Interviewer: The target is a type 1 pili tip component from Motiliproteus, possibly a single domain of it: MAETPIASMLRSWDHHTIEHLPKVIRKIPISKDDVAKLEALAEVYQLPTEDIIANLISNALREVEEKIPYVQGSKVVRIEEGDPIYEDAGLMPKYLKAKERLERKAG

The starting binder is an antibody Fv: VH: EVQLEESGPELVRPGTSVKISCKASGYEFTTSTIGWVKQRPGHGFEWIGDINLLLGRITNNEKFRGKAILTADTSSSTAYMQLSSLTSEDSAVYFCARRLYYEKHYRYWGQGTSVTVSS VL: DIVLTQAAFSNPVTLGASASISCRSSKSLLDDDGDNLLYWYLQKPGQSPQLLIYQGSKLKSGAPDRFSGSGSGTDFTLRISRVEAEDVGVYYCAQTIERPYTFGGGTKLEIK

In silico complex, binder last:
């Protein structure tokens, strides 16, 4: 059976194998109920609350990126062995362009 | 025309590592997901994993976690698979295959790389 | 893991006759959009697999129109009308509804 993304994440918390990417600090409002859940998870898994939050955000963003739908546009951008390949008229190209621009700015 | 050219056959000893390359041409490399598939004589195909080059995402079959490491070099339009701690069970033909990032099926396959593990 | 079951051999066929190859899935391959994520590949002797049918019934561009796919959910059939000598090989079904992606064991087409 394939491991779901959430199960994989919890296994990384249990084994203390969370990927640690470079971080910046931002203030964000979080509901009191969510803070309690985050702090309880940090206590149970014996990880800093900040690491739990960061890892959840990274995993949620991975899921969001995988779920941005392709929307077949009207323009053919190439032909592959007789198959027209249409541009993506959805949000993925716009998202990637914005992400690339913002990554240059931060780096 | 889309082409995936894999590196040549490998004859290697148990306990070593091997790195197979898959060079892509005829399309924009970063619009693809490159998958890797193992075929042993008398066995069917086993999916090893894939790398989504648009997002930089790797997904492995749990059976191959720790065995196969997938990487890519966008500047050379080449995907790689490294197999470690080789045993006779790793002797197989390994295919790379390509799908568009939004597709669910491999459109094009490399010619296969034969790996033979013997002492 | 989803198991795809195929018979190892088709009945031998004469050139020009029809052949059918079945694939049964342990779990429905129908996605939320109503598409069957089932694919048919042909591997000719000494070659890599080539895609013939995608999403259960859609013919890949450039594939001969004597190939057709049918079925839904768990039971799928590849049909070959007017079998030709070049059709010799092993036919695999594959699924991508969930990871790990899996393949059937293959059905060898033999010509009499």

How does it sit?

Designer: Every structure and binding effect here is computed, not measured. H: and L: mark the antibody's heavy and light chains, each numbered sequentially; unprefixed residues are the target's. CDR-H2 lies against helical R62, E65, M92 and L96, while CDR-H3 reaches Y70 and the stretch from R78 to D88. The light chain touches D83 and the target's N-terminus.

Interviewer: In CDR-L2, L:S61 hydrogen-bonds to D83. What does L:S61->A do?

Designer: Predicted affinity is about the same. Alanine only grazes D83, and H:R57 gains a salt bridge to E66. The hydroxyl seems dispensable.

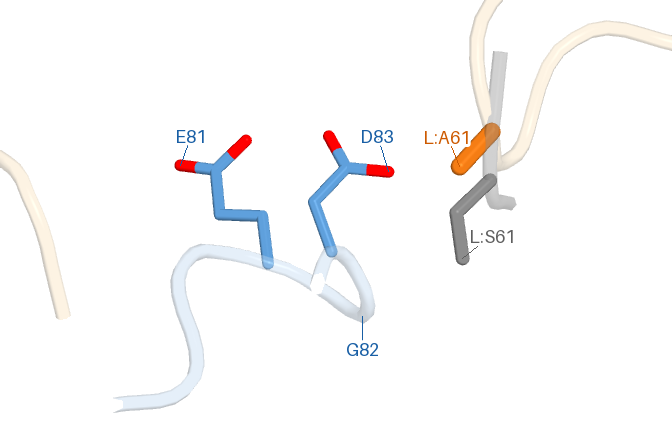
L:S61->A beside E81, G82 and D83, with old side chains gray, new ones orange and target residues blue. The close-ups each come from a single predicted structure, whose polar contacts are dashed; the text goes by what most predictions agree on, which may be fewer bonds.

Interviewer: In CDR-H3, H:Y101 hydrogen-bonds to D88 and H:Y102 rests against Y70. What about H:Y101->F/H:Y102->M?

Designer: The predicted effect is strongly negative, with no reliable placement on the target. Phenylalanine lacks the hydroxyl and methionine the ring; either loss could matter.

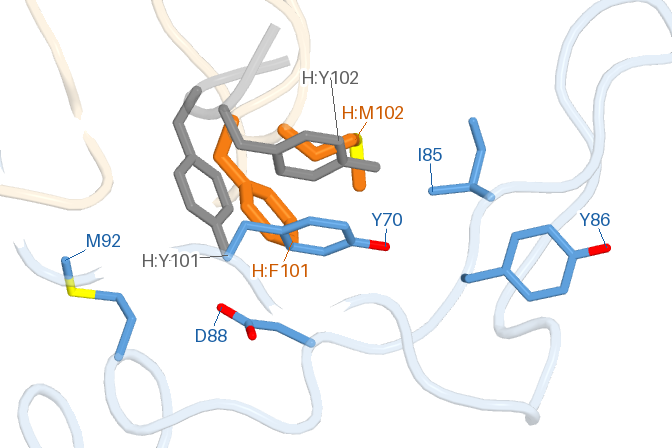
H:Y101->F/H:Y102->M near Y70, D88 and M92.

Interviewer: In the same loop, H:R98 forms a salt bridge with E80 near the like-charged R78, and H:L100 touches I85. And H:R98->K/H:L100->F?

Designer: The modelled interaction gets weaker, and the pose becomes uncertain. Lysine may reach E80 poorly, or phenylalanine may crowd I85.

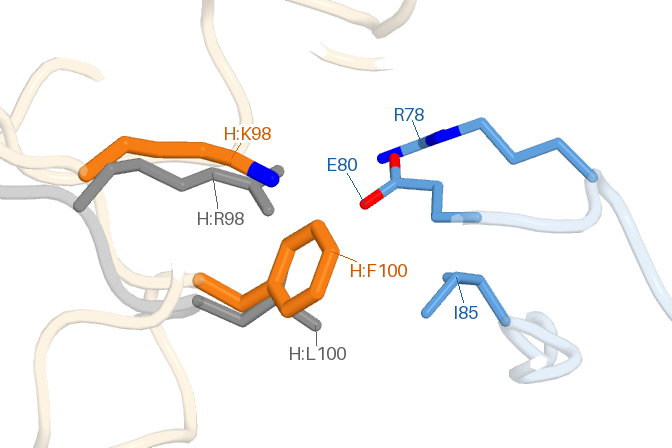
H:R98->K/H:L100->F with R78, E80 and I85.

Interviewer: What if the ring against Y70 changes through H:Y102->H?

Designer: Predicted binding holds steady. Histidine still meets Y70, suggesting a smaller ring suffices, and H:R57 again bridges to E66.

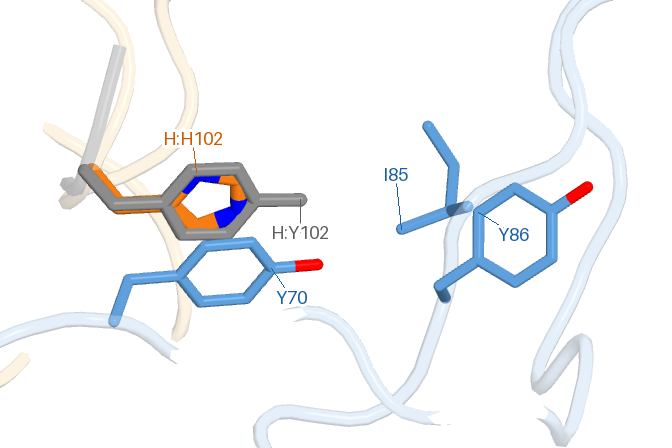
H:Y102->H beside Y70, I85 and Y86.

Interviewer: H:T31 in CDR-H1 hydrogen-bonds to R78. How does H:T31->E/H:Y102->F fare, which also alters Y70's partner?

Designer: The predicted effect is neutral, so the starting design remains the current lead. Glutamate pairs with R78, phenylalanine keeps the Y70 contact, and the H:R57 bridge to E66 reappears. An exposed salt bridge may barely repay the cost of shedding water.

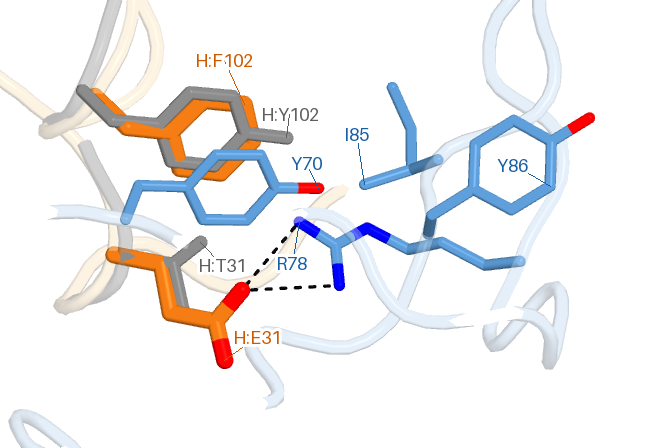
H:T31->E/H:Y102->F with R78 and Y70.

Interviewer: H:R57 in CDR-H2 has a salt bridge to E65 but presses against the positive R62. What happens with H:R57->D?

Designer: Predicted affinity hardly moves. Aspartate touches R62 but sits near the negative E65 and E66, while L:R99 picks up a bridge to E66. One repulsion apparently replaces another.

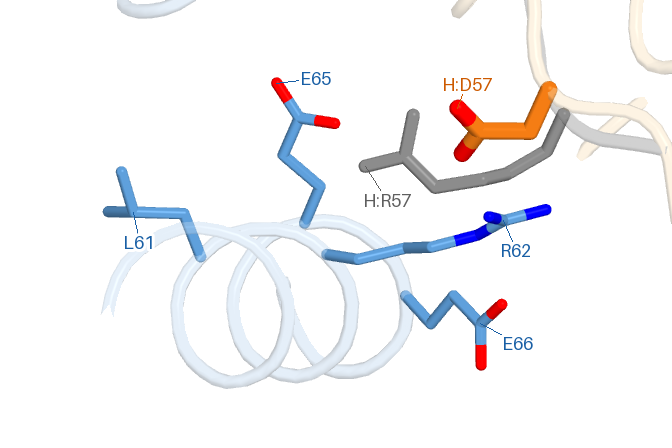
H:R57->D among R62, E65 and E66.

Interviewer: H:L55 in CDR-H2 nestles against E65 and M92, and H:L100 against I85. What comes of H:L55->W/H:L100->K?

Designer: This candidate is predicted to bind far more weakly and finds no convincing pose. Tryptophan may be too bulky, though the lysine could contribute.

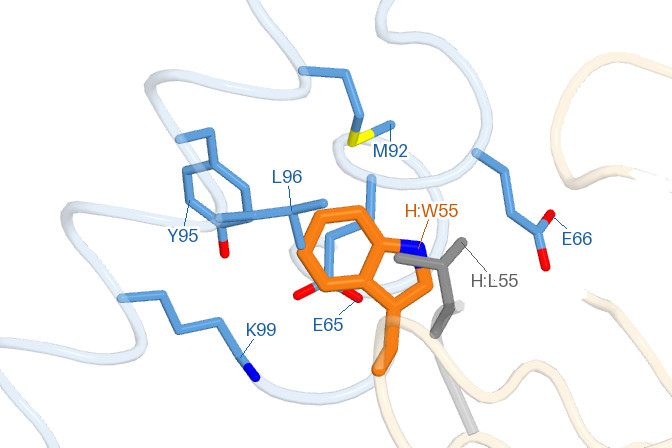
H:L55->W near E65, M92 and L96.

Interviewer: Take H:Y101->P, at the residue bonded to D88.

Designer: Predicted affinity is lower, and the model cannot settle on an arrangement. Proline cannot make that hydrogen bond and may also distort the loop.

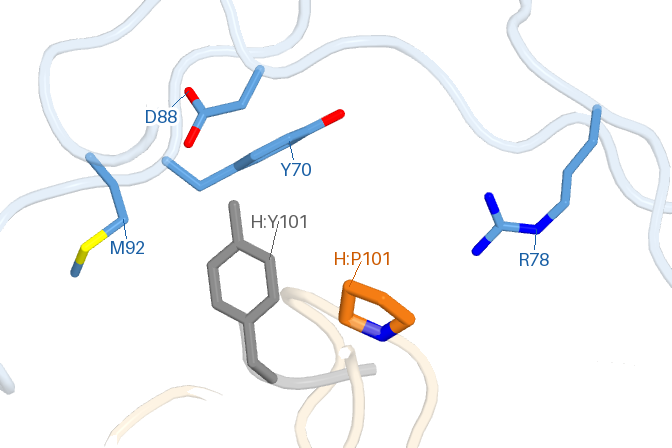
H:Y101->P near Y70, D88 and M92.

Interviewer: H:L55->I/H:R98->E changes the leucine against E65 and M92 and the arginine paired with E80. The result?

Designer: The modelled interaction gets much weaker, leaving no dependable pose. Glutamate would probably repel E80, and isoleucine branches differently from leucine, but their effects cannot be separated.

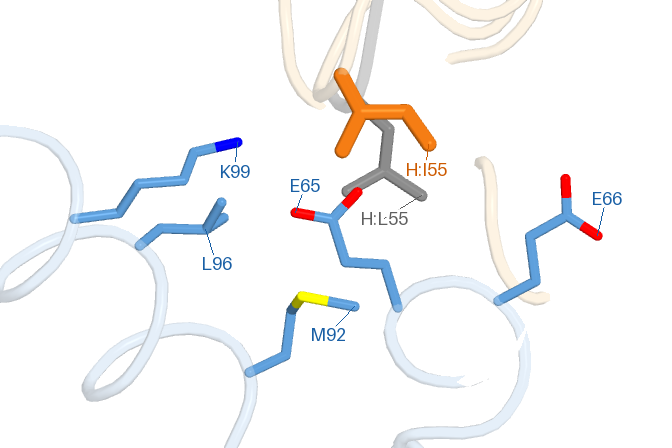
H:L55->I, laid onto the earlier design's pose, near E65, M92 and L96.

Interviewer: H:R57->H/L:S61->A replaces the arginine by R62 and E65, plus the serine bonded to D83. How does it compare?

Designer: It is predicted to bind far more tightly and becomes the current lead, carrying both swaps forward. Histidine lies against R62, E65 and E66 and hydrogen-bonds to both glutamates. The H:I58 backbone and H:T59 now bond to R62, while the alanine brushes E81 through D83.

Since the alanine alone changed little, histidine is the likely driver. Largely uncharged yet able to hydrogen-bond, it seems to suit a mixed-charge patch where arginine and aspartate each meet repulsion.

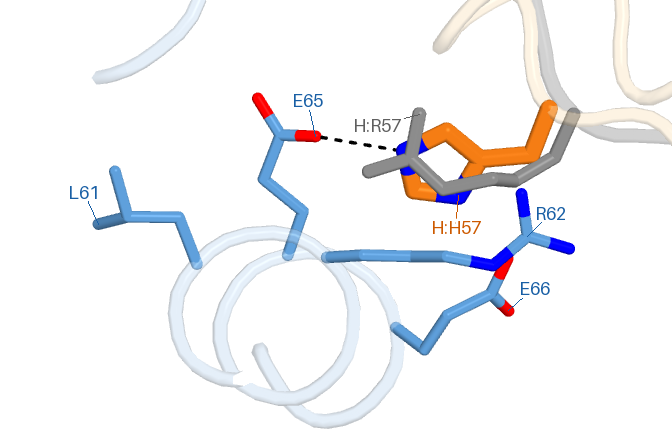
H:R57->H among R62, E65 and E66.

Interviewer: On that design, what does H:L100->R do at the I85 contact?

Designer: Predicted affinity is essentially unchanged. Arginine still touches I85 and adds salt bridges to E80 and D83. H:Y108 loses E81, and H:R98 no longer sits close to R78. The gains and losses may cancel.

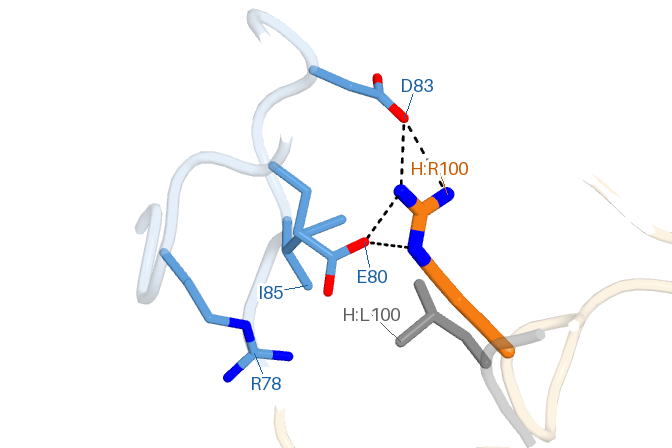
H:L100->R with E80, D83 and I85.

Interviewer: And H:L55->G, removing the side chain against E65 and M92?

Designer: Predicted affinity is much lower, with no trustworthy placement. This single swap suggests that leucine's packing anchors CDR-H2, although glycine may also loosen the loop.

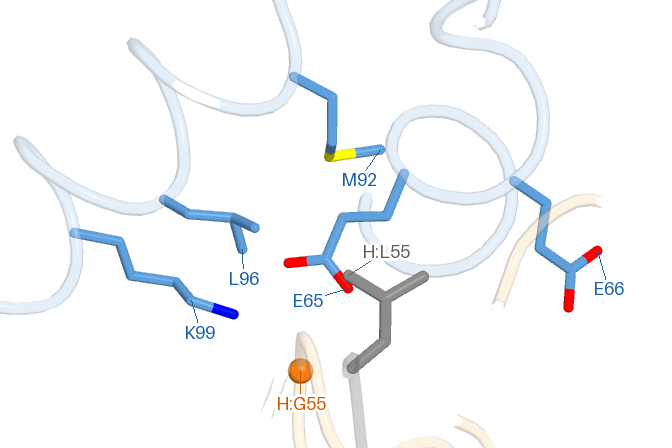
H:L55->G near E65, M92 and L96.

Interviewer: H:H57 touches R62 and bonds to E65 and E66. What about H:H57->N?

Designer: The predicted effect is negative. Asparagine keeps only the R62 contact, and L:D1 loses M1 and A2. Being neutral and polar seems insufficient; histidine's reach and ring shape probably matter too.

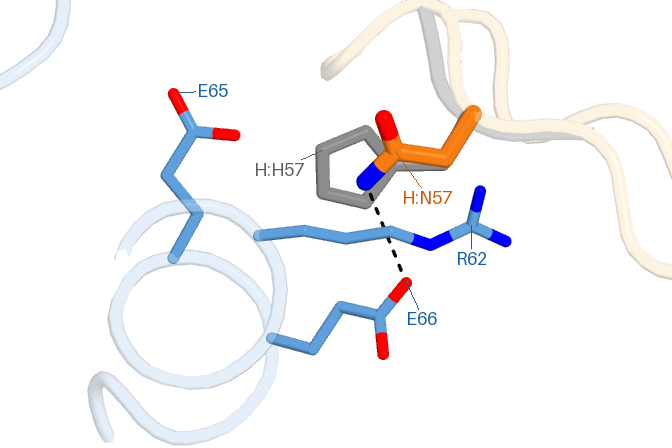
H:H57->N beside R62, E65 and E66.

Interviewer: In CDR-H3, H:L100 meets I85 and H:Y108 meets E81. How does H:L100->I/H:Y108->L do?

Designer: The modelled interaction stays about level, so neither swap is kept. Isoleucine holds I85, while leucine scarcely reaches E81. L:K60 gains a bridge to D83, and L:D1 loses its packing against M1. Both swapped positions appear to have some latitude.

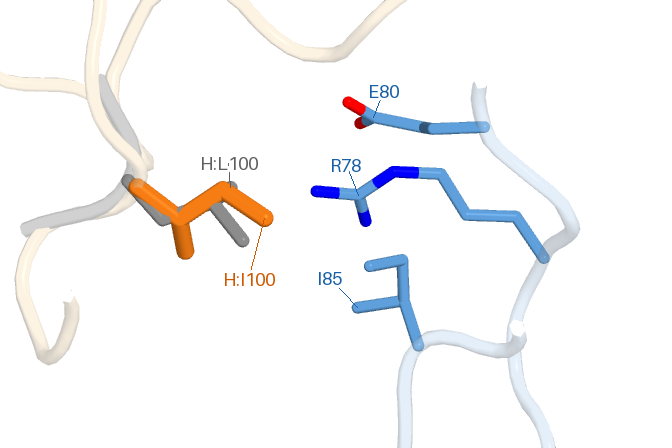
H:L100->I with R78, E80 and I85.

Interviewer: H:I58 in CDR-H2 bonds to R62 through its backbone. What follows from H:I58->P?

Designer: The candidate is predicted to bind more weakly. That bond survives, though L:D1 lets go of M1 and A2. The contacts offer no clear explanation; proline may strain the backbone.

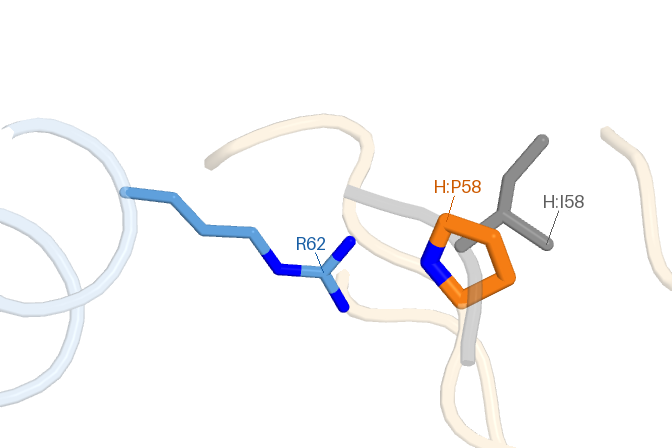
H:I58->P beside R62.

Interviewer: L:P100 in CDR-L3 rests against A2. What does L:P100->G do?

Designer: Predicted affinity is higher, and the swap is kept. Glycine makes no lasting target contact, but framework H:W47 now touches A2, while H:N61 and H:E62 hydrogen-bond to the M1 backbone. H:H57 gives up E66, and L:D1 loses its bond to A2. Removing the ring plausibly lets the target's N-terminus settle against the heavy chain.

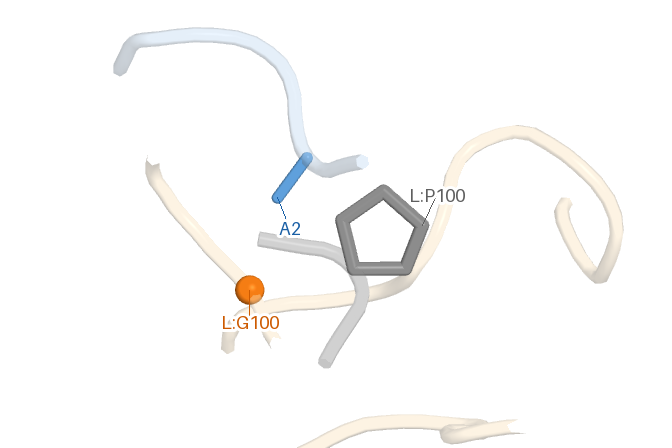
L:P100->G beside A2.

Interviewer: Which design comes out best overall?

Designer: The one carrying H:R57->H/L:S61->A/L:P100->G: VH: EVQLEESGPELVRPGTSVKISCKASGYEFTTSTIGWVKQRPGHGFEWIGDINLLLGHITNNEKFRGKAILTADTSSSTAYMQLSSLTSEDSAVYFCARRLYYEKHYRYWGQGTSVTVSS VL: DIVLTQAAFSNPVTLGASASISCRSSKSLLDDDGDNLLYWYLQKPGQSPQLLIYQGSKLKAGAPDRFSGSGSGTDFTLRISRVEAEDVGVYYCAQTIERGYTFGGGTKLEIK

It is predicted to bind far more tightly than the start, with moderate confidence in the modelled interface.

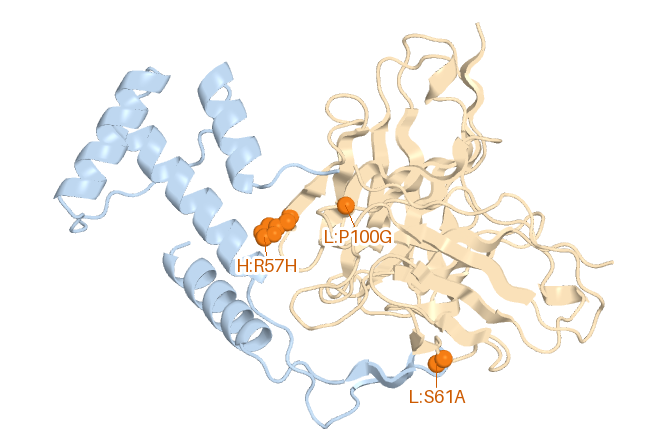
The final complex, with the target pale blue, the binder pale orange and side chains differing from the start as orange spheres.

Interviewer: So what does this target want from a binder?

Designer: The predictions favor leucine at H:55 against E65 and M92, and histidine at H:57 between R62 and E65, with H:I58 and H:T59 bonding to R62. They favor tyrosine at H:101 for D88 and glycine at L:100, apparently making room for the target's N-terminus. Arginine at H:98, facing E80, looks worth keeping, though it was only changed alongside other swaps.

There is more freedom at H:102, where several aromatic rings serve against Y70, and at H:100, where leucine, isoleucine and arginine all reach I85. Extra salt bridges alone bring no clear predicted gain. The predictions argue against stripping the side chain from H:55, putting a charged residue or asparagine in place of H:H57, and introducing proline at H:58 or H:101.